The target is a response regulator from Blautia.

Target sequence: MIAALYDENAGERRQLADYLKQCGREELRTVKVIPFESHVEFCKAVRDRVENFDLLVVAQDGTFSLEVMDMLRQYTTEMKIFWFSDLDFSVRSYSYGTLWFGKKPVDLQAMRKAFKRVIQCECLPKTGL

Starting binder sequence: GLISLKEYAFKEMGVDEKEYKRLKKEFKEYLINFKGKGPDEITDIASEDQDKLFQMYLILNVQ

Co-folded model of the target and the binder:
């Protein structure tokens, strides 16, 4: 699993990355987290598909993240997104089809619930025919 | 340091002056017409955040 993580707060970005990796270990998944502090580098990475991201994690504060979500959903409708915000966008998040919305602060248990949603989106194991 | 939005578009994205003006007009129309938002929601976006959003728009819509 490869996750893009956009958050301009360095300490929080590191913490969320650590939580994602820990959830991966608990679910027997390898999680590669690619952190972005820049909206420019985040958008370039999503556009260029240099990594095949399985998950986008948008954790930028403020109403700016609402506009980021709008623009991402104009660009892609199938990408799985976690949205973490200091503001309560729980109602608005349904219109964007986010896999998970959480109000900050995000602790490990909250990330575990979000991560289980990703596991639940997986179909039956690919067993050989 | 911060670079001007126009300088960013020319240096990092290879967009000339004519294309920049066209894309900026399209971005303003995007904010008005496609978000389904009234003028109040657009005027509530801080200038710095509008610049960031325009940079994202350029990256996702420029080939």
């Amino acid at each position: 699993m490869i996750a893009a993580l956009y958050d301009e707060n360095a300490g929080e970005r590191r913490q969320l990355a650590d939580y994602l990796k820990q959830c991966g270990r608990e679910e027997l998944r390898t999680v590669k987290v690619i952190p972005f502090e820049s909206h420019v580098e985040f958008c370039k990475a999503v556009r260029d598909r240099v990594e095949n991201f399985d998950l986008l994690v948008v954790a930028q504060d403020g109403t700016f993240s609402l506009e980021v979500m709008d623009m991402l959903r104009q660009y892609t409708t199938e990408m799985k997104i976690f949205w973490f915000s200091d503001l309560d966008f729980s109602v608005r998040s349904y219109s964007y089809g986010t896999l998970w919305f959480g109000k900050k602060p995000v602790d490990l248990q909250a990330m575990r619930k979000a991560f289980k949603r990703v596991i639940q989106c997986e179909c039956l194991p690919k067993t050989g025919l | 340091g911060l670079i001007s939005l126009k300088e960013y578009a020319f240096k990092e994205m290879g967009v000339d002056e004519k294309e920049y003006k066209r894309l900026k007009k399209e971005f303003k129309e995007y904010l008005i017409n496609f978000k389904g938002k009234g003028p109040d929601e657009i005027t509530d976006i801080a200038s710095e955040d509008q610049d960031k959003l325009f940079q994202m728009y350029l990256i996702l819509n420029v080939q």

Every structure and every binding outcome described here is a computational prediction, not a measurement.

The first trial swaps D49N into the binder's third helix. According to the structural model, it greatly decreases binding. D49 rests against the target's F64, and the variant cannot be placed reliably on the target. Asparagine keeps the size and removes the charge, but that contact does not explain why this matters. The starting design remains the running best.

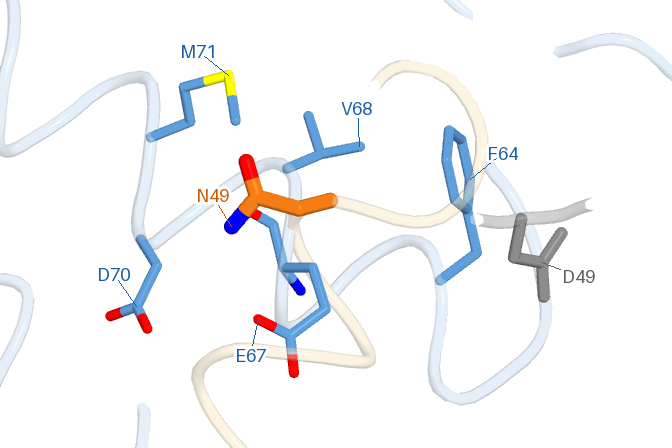
D49N near the target's F64, E67 and M71, overlaid on the earlier pose, with the old side chain gray, the new one orange and target residues blue. Here and below, any dashes link polar atoms that lie close in one sampled model; the text follows the consensus of the predictions, so the two can differ.

Trial 2 combines Y8R, Y30L and I59A, which together are likely very detrimental to binding. Y8 in the first helix only grazes the target's K44, but Y30 in the second lies against its M71 and Q74, and I59 in the third against its V40, C43, K44 and R47. No dependable pose emerges. Shrinking those two side chains may cost packing, though the blame cannot be divided.

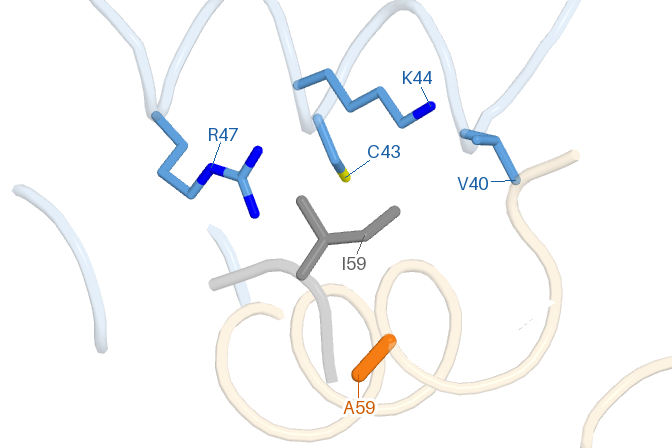
I59A by the target's V40, C43, K44 and R47, overlaid on the earlier pose.

K35D, D49F and I59E, placed in the running best for trial 3, shift predicted binding very unfavorably. The binder again has no clear placement. K35 forms salt bridges with the target's E67 and D70, which an aspartate would be expected to repel. I59E also brings charge to a partly nonpolar patch, and D49F adds bulk beside the target's F64. Any of these could contribute.

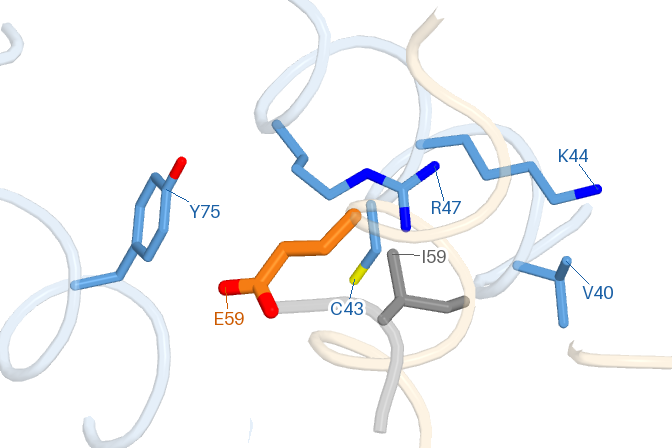
I59E by the target's V40, C43, K44 and R47, overlaid on the earlier pose.

Trial 4 assesses I45L, and the binder is predicted to perform like the running best. This loop residue brushes the target's E67 as isoleucine, and its T63, F64 and E67 as leucine. The binder's M56 meanwhile loses contact with the target's M71. Such light touches seem to leave little to choose between the isomers, and I45 stays.

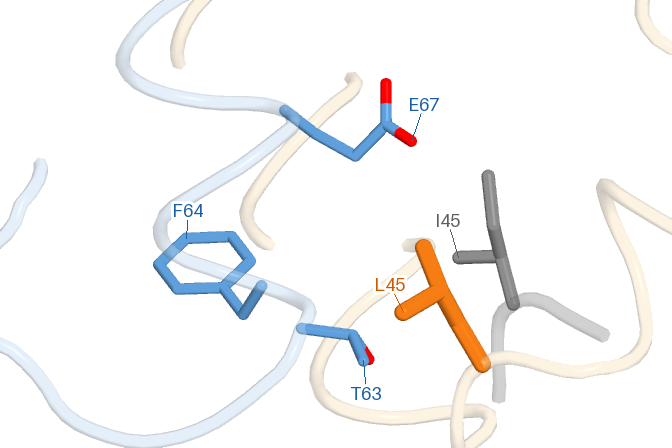
I45L beside the target's T63, F64 and E67.

Trial 5 brings Y8F, F34L and L60F, and the model predicts a large increase in binding. F8 settles against the target's V40, and L34 meets its D70, where F34 only skimmed Q74. In the third helix, L60 touched the target's C43, M71 and Y75, while F60 touches C43, R47 and Y75. The binder's K35 loses its salt bridge to E67. Better nonpolar fit plausibly outweighs that loss, although no swap is isolated. All three enter the running best.

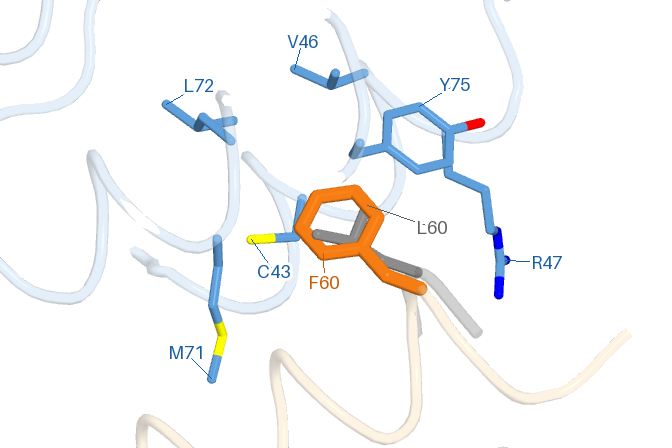
L60F among the target's C43, R47, M71 and Y75.

In trial 6, E12D, D40P and K52R are likely beneficial for binding. D12 keeps the salt bridge to the target's K44. R52, in the third helix, keeps the one to its E8 and still lies along H39 and F64. P40 lightly touches the target's R92, where D40 had no lasting partner. The binder's loop residues P39 and I42 gain contact with L66 and E67, respectively, although its L53 leaves M71 and its D49 nears the like-charged E67. Proline may steady the loop, but the credit belongs to the set, which is carried forward.

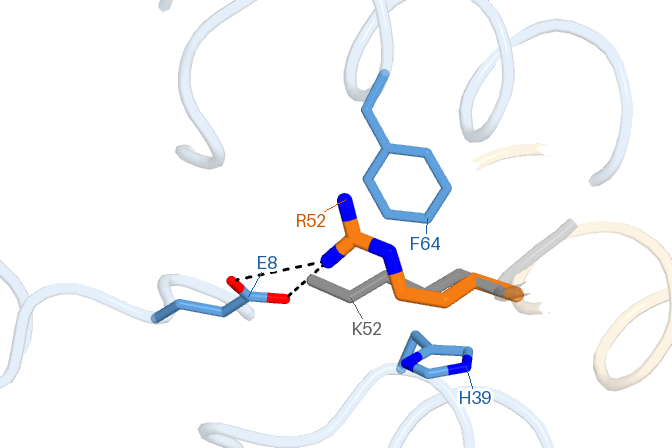
K52R with the target's E8, H39 and F64.

Placing Q55L in the running best, in trial 7, shifts predicted binding sharply for the worse. Q55, in the third helix, hydrogen-bonds to the target's H39 and leans on its V40. Leucine cannot make that bond, and no trustworthy pose is found, suggesting that the polar link helps position the helix.

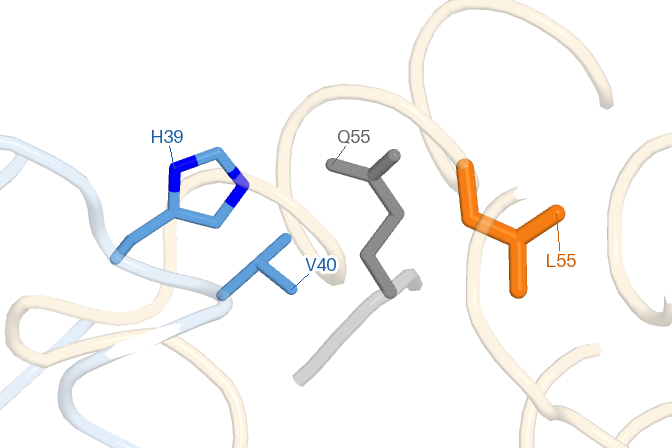
Q55L by the target's H39 and V40, overlaid on the earlier pose.

With L34H, assessed in trial 8, the binder is expected to underperform the running best. Leucine simply rests on the target's D70, whereas histidine contacts and hydrogen-bonds to both E67 and D70. The binder's I42 moves from E67 to T63. New hydrogen bonds need not be a net gain, and here they may not repay the cost of stripping water from polar groups.

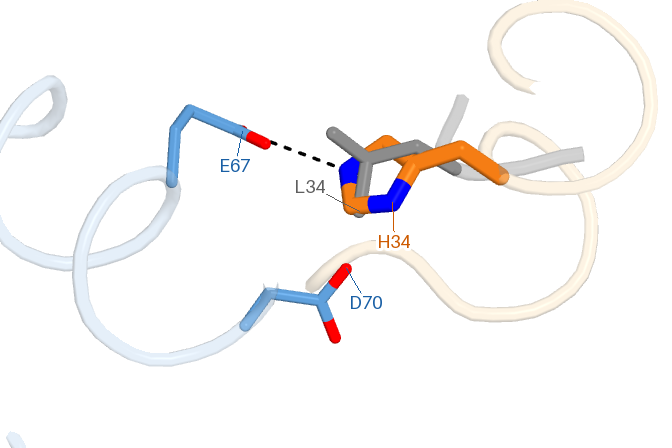
L34H beside the target's E67 and D70.

According to the model, R52Q in trial 9 decreases binding. Glutamine still lies against the target's H39 and F64 but loses the salt bridge to E8. With those neighbors retained, the missing positive charge is the probable cause.

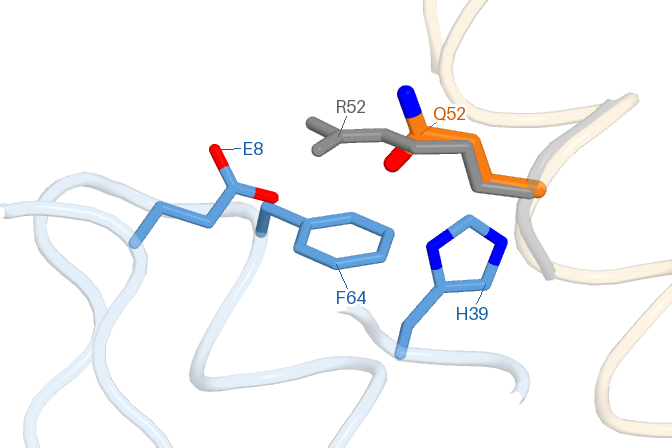
R52Q with the target's E8, H39 and F64.

Trial 10's swap, P39L, is likely neutral for binding. Leucine keeps proline's contacts with the target's L66 and R92 and adds D70. The binder's K37 gains a salt bridge to D70 and its G38 a backbone hydrogen bond to R92, but its I42 pulls away from L66 and E67. Gains and losses appear to cancel, so P39 stays.

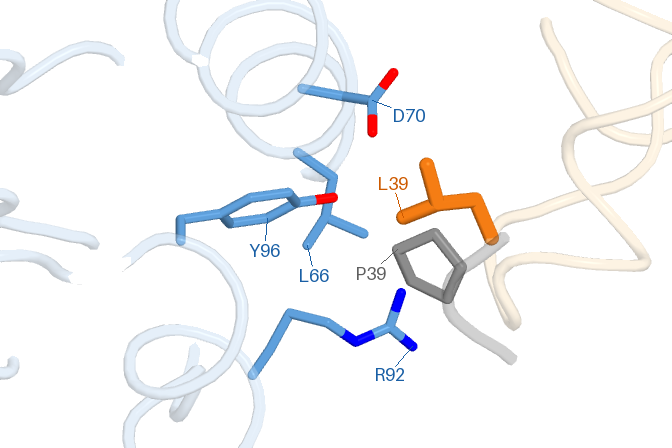
P39L near the target's L66, D70 and R92.

Y57Q, introduced into the running best in trial 11, moves predicted binding strongly in the unfavorable direction. Y57, in the third helix, covers the target's M71, and the variant finds no convincing pose. Methionine pairs well with aromatic rings, and a smaller, polar glutamine is probably a poor substitute.

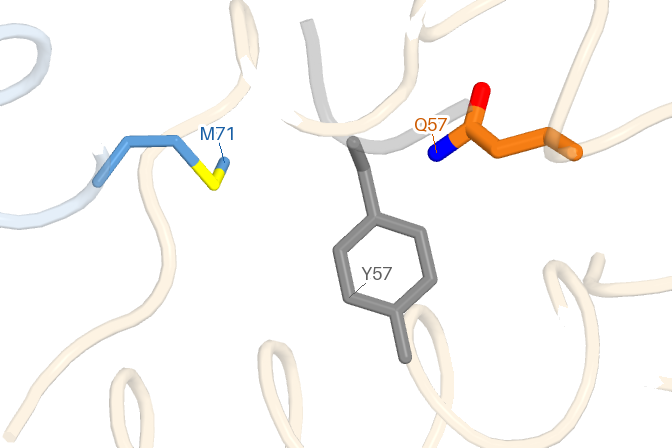
Y57Q by the target's M71, overlaid on the earlier pose.

Trial 12 tests L23N, and the modelled binder performs much like the running best. Neither side chain at this second-helix position makes lasting contact with the target, which fits the outcome. L23 is retained.

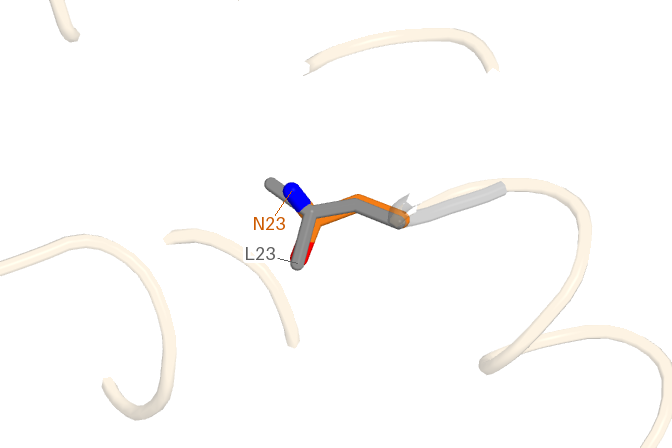
L23N, with no target residue near enough to draw.

For G38L, in trial 13, the structural model predicts increased binding. The loop glycine has no stable target contact, and leucine only grazes the target's L66 and R92. However, the binder's K37 gains a salt bridge to D70 and a backbone hydrogen bond to R92, while its I42 trades L66 and E67 for T63 and its L53 leaves F64. The benefit may therefore be indirect, through a reshaped loop. The salt bridge is unlikely to be the whole reason, since it also appeared with P39L. L38 joins the running best.

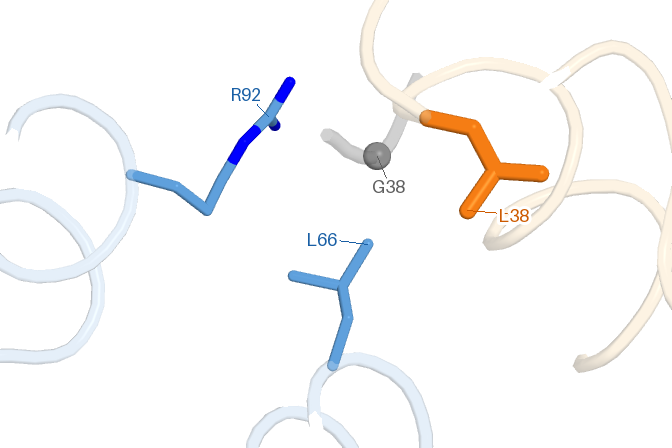
G38L near the target's L66 and R92, with the old binder overlaid on the new pose.

Trial 14 groups L53A, Y57L and I59L, a combination likely to be severely detrimental to binding. L53 and Y57 both touch the target's M71 in the running best, and I59 fits against its V40, C43, K44 and R47. The variant's placement is uncertain. All three new side chains are nonpolar, so size and shape probably matter, though their separate effects are unknown.

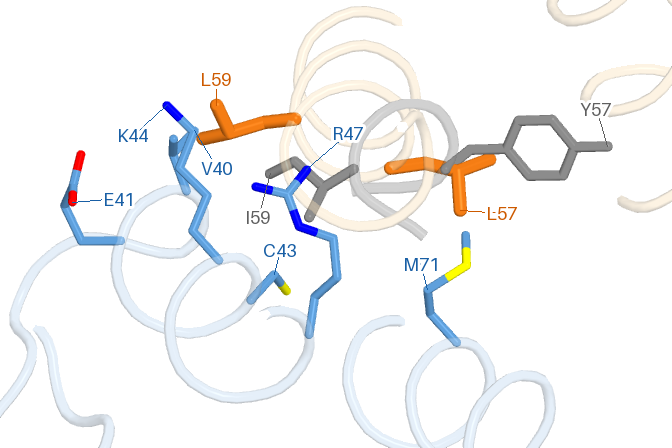
I59L and Y57L by the target's V40, C43, K44, R47 and M71, overlaid on the earlier pose.

When R52V is placed in the running best for trial 15, predicted binding falls steeply. Like glutamine, valine keeps contact with the target's H39 and F64 but forfeits the salt bridge to E8. The binder's Q55 also slips off V40, and its I42 off F89. Charge again seems important, and valine's shortness and poor fit in helices may add to the cost.

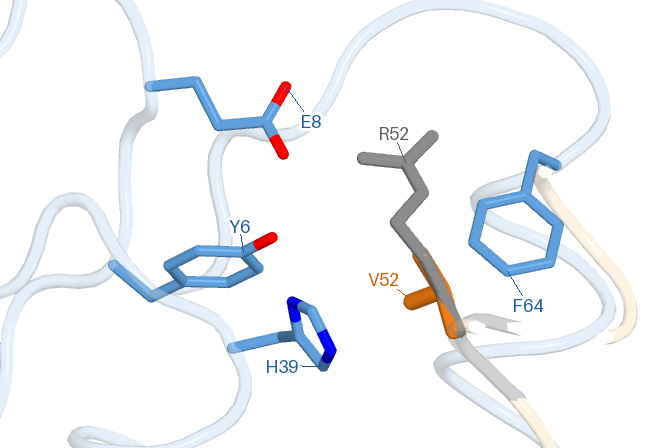
R52V with the target's E8, H39 and F64.

Trial 16 assesses Y30F, and the binder is predicted to fall far short of the running best. The ring still meets the target's M71 and Q74, but the hydrogen bond that Y30 now makes to D70 disappears, as does contact between the binder's I42 and the target's F89. Since the swap removes only a hydroxyl, that hydrogen bond appears valuable.

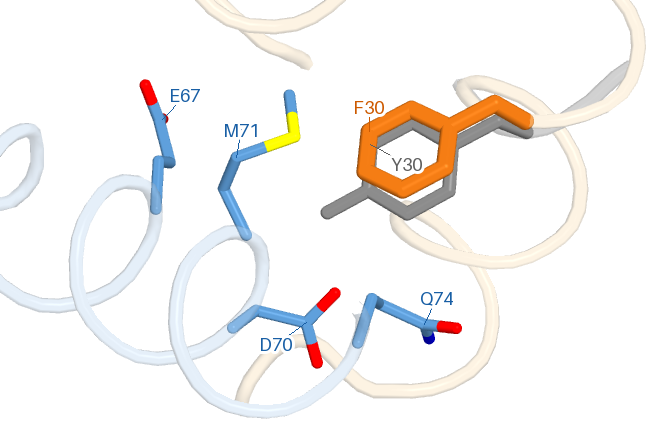
Y30F beside the target's D70, M71 and Q74.

According to the model, trial 17's F8Y, L53I and F60L greatly decrease binding. By now F60 reaches the target's C43, V46, R47, M71, L72 and Y75, whereas leucine keeps only C43, M71 and Y75. Y8 holds V40 more loosely than F8, I53 exchanges M71 for F64, and the binder's P39 and I42 lose contacts too. Two of these swaps undo changes from trial 5, which supports the phenylalanines without isolating either.

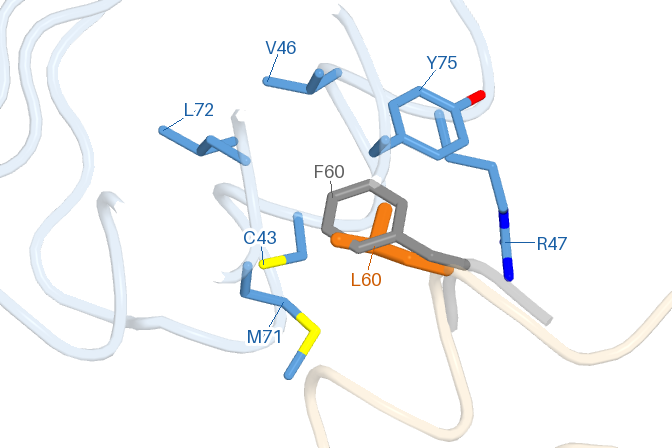
F60L among the target's C43, V46, R47, M71, L72 and Y75.

In trial 18, P39V, D49M and F60Y are likely highly detrimental to binding. They alter the binder residues that meet the target's L66 and R92, its F64, and the pocket around its C43 and L72, respectively, and no reliable pose results. Tyrosine's hydroxyl may suit that mostly nonpolar pocket poorly, but losing the proline or aspartate could matter as much.

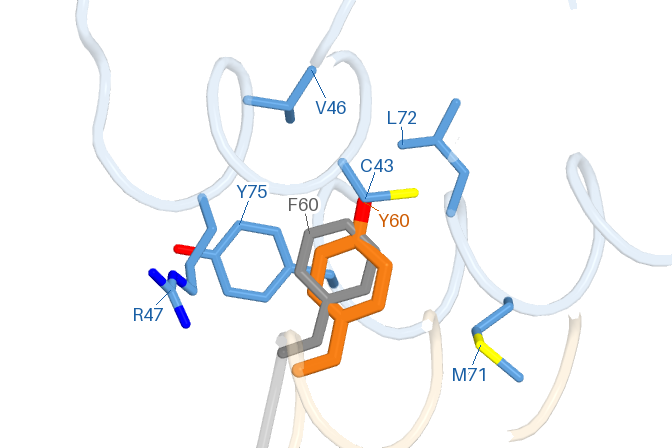
F60Y among the target's C43, V46, R47, M71, L72 and Y75, overlaid on the earlier pose.

The best design overall comes from trial 13 and carries Y8F, E12D, F34L, G38L, D40P, K52R and L60F. It has a confidently modelled interface and is predicted to bind far better than the start.

Final binder sequence: GLISLKEFAFKDMGVDEKEYKRLKKEFKEYLINLKGKLPPEITDIASEDQDRLFQMYLIFNVQ

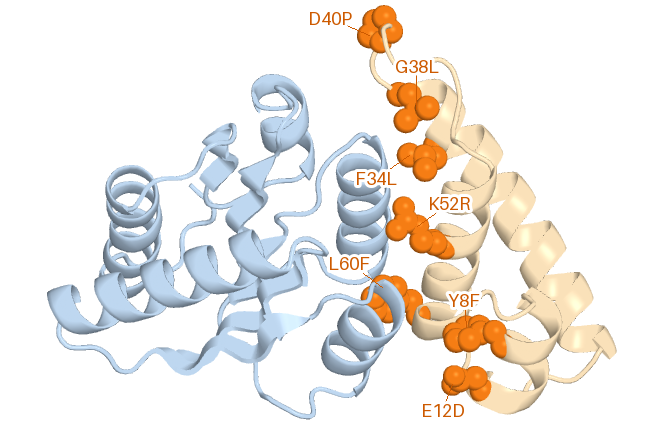
The final complex, with the target pale blue, the binder pale orange and the side chains that differ from the start as orange spheres.

The predictions favor a binder whose third helix lays well-fitted hydrophobic side chains across the target's V40, C43, V68, M71 and Y75. L53, M56, Y57, I59 and F60 do this job, with F8 assisting from the first helix. Of these, only Y57 is tested alone.

Around that core, the predictions favor specific polar partners: a long, positive side chain at binder position 52 for the target's E8, glutamine at 55 for its H39, and tyrosine at 30 for its D70. Aspartate is preferred at 49, for reasons the contacts leave unclear. Leucine does better than histidine at 34 and better than glycine at 38, while the swaps tried at 23 and 45, and leucine at 39, make little difference. They argue against shrinking the core side chains, making them polar, or giving up those salt bridges and hydrogen bonds at 30, 52 and 55, even when the replacement keeps much the same packing.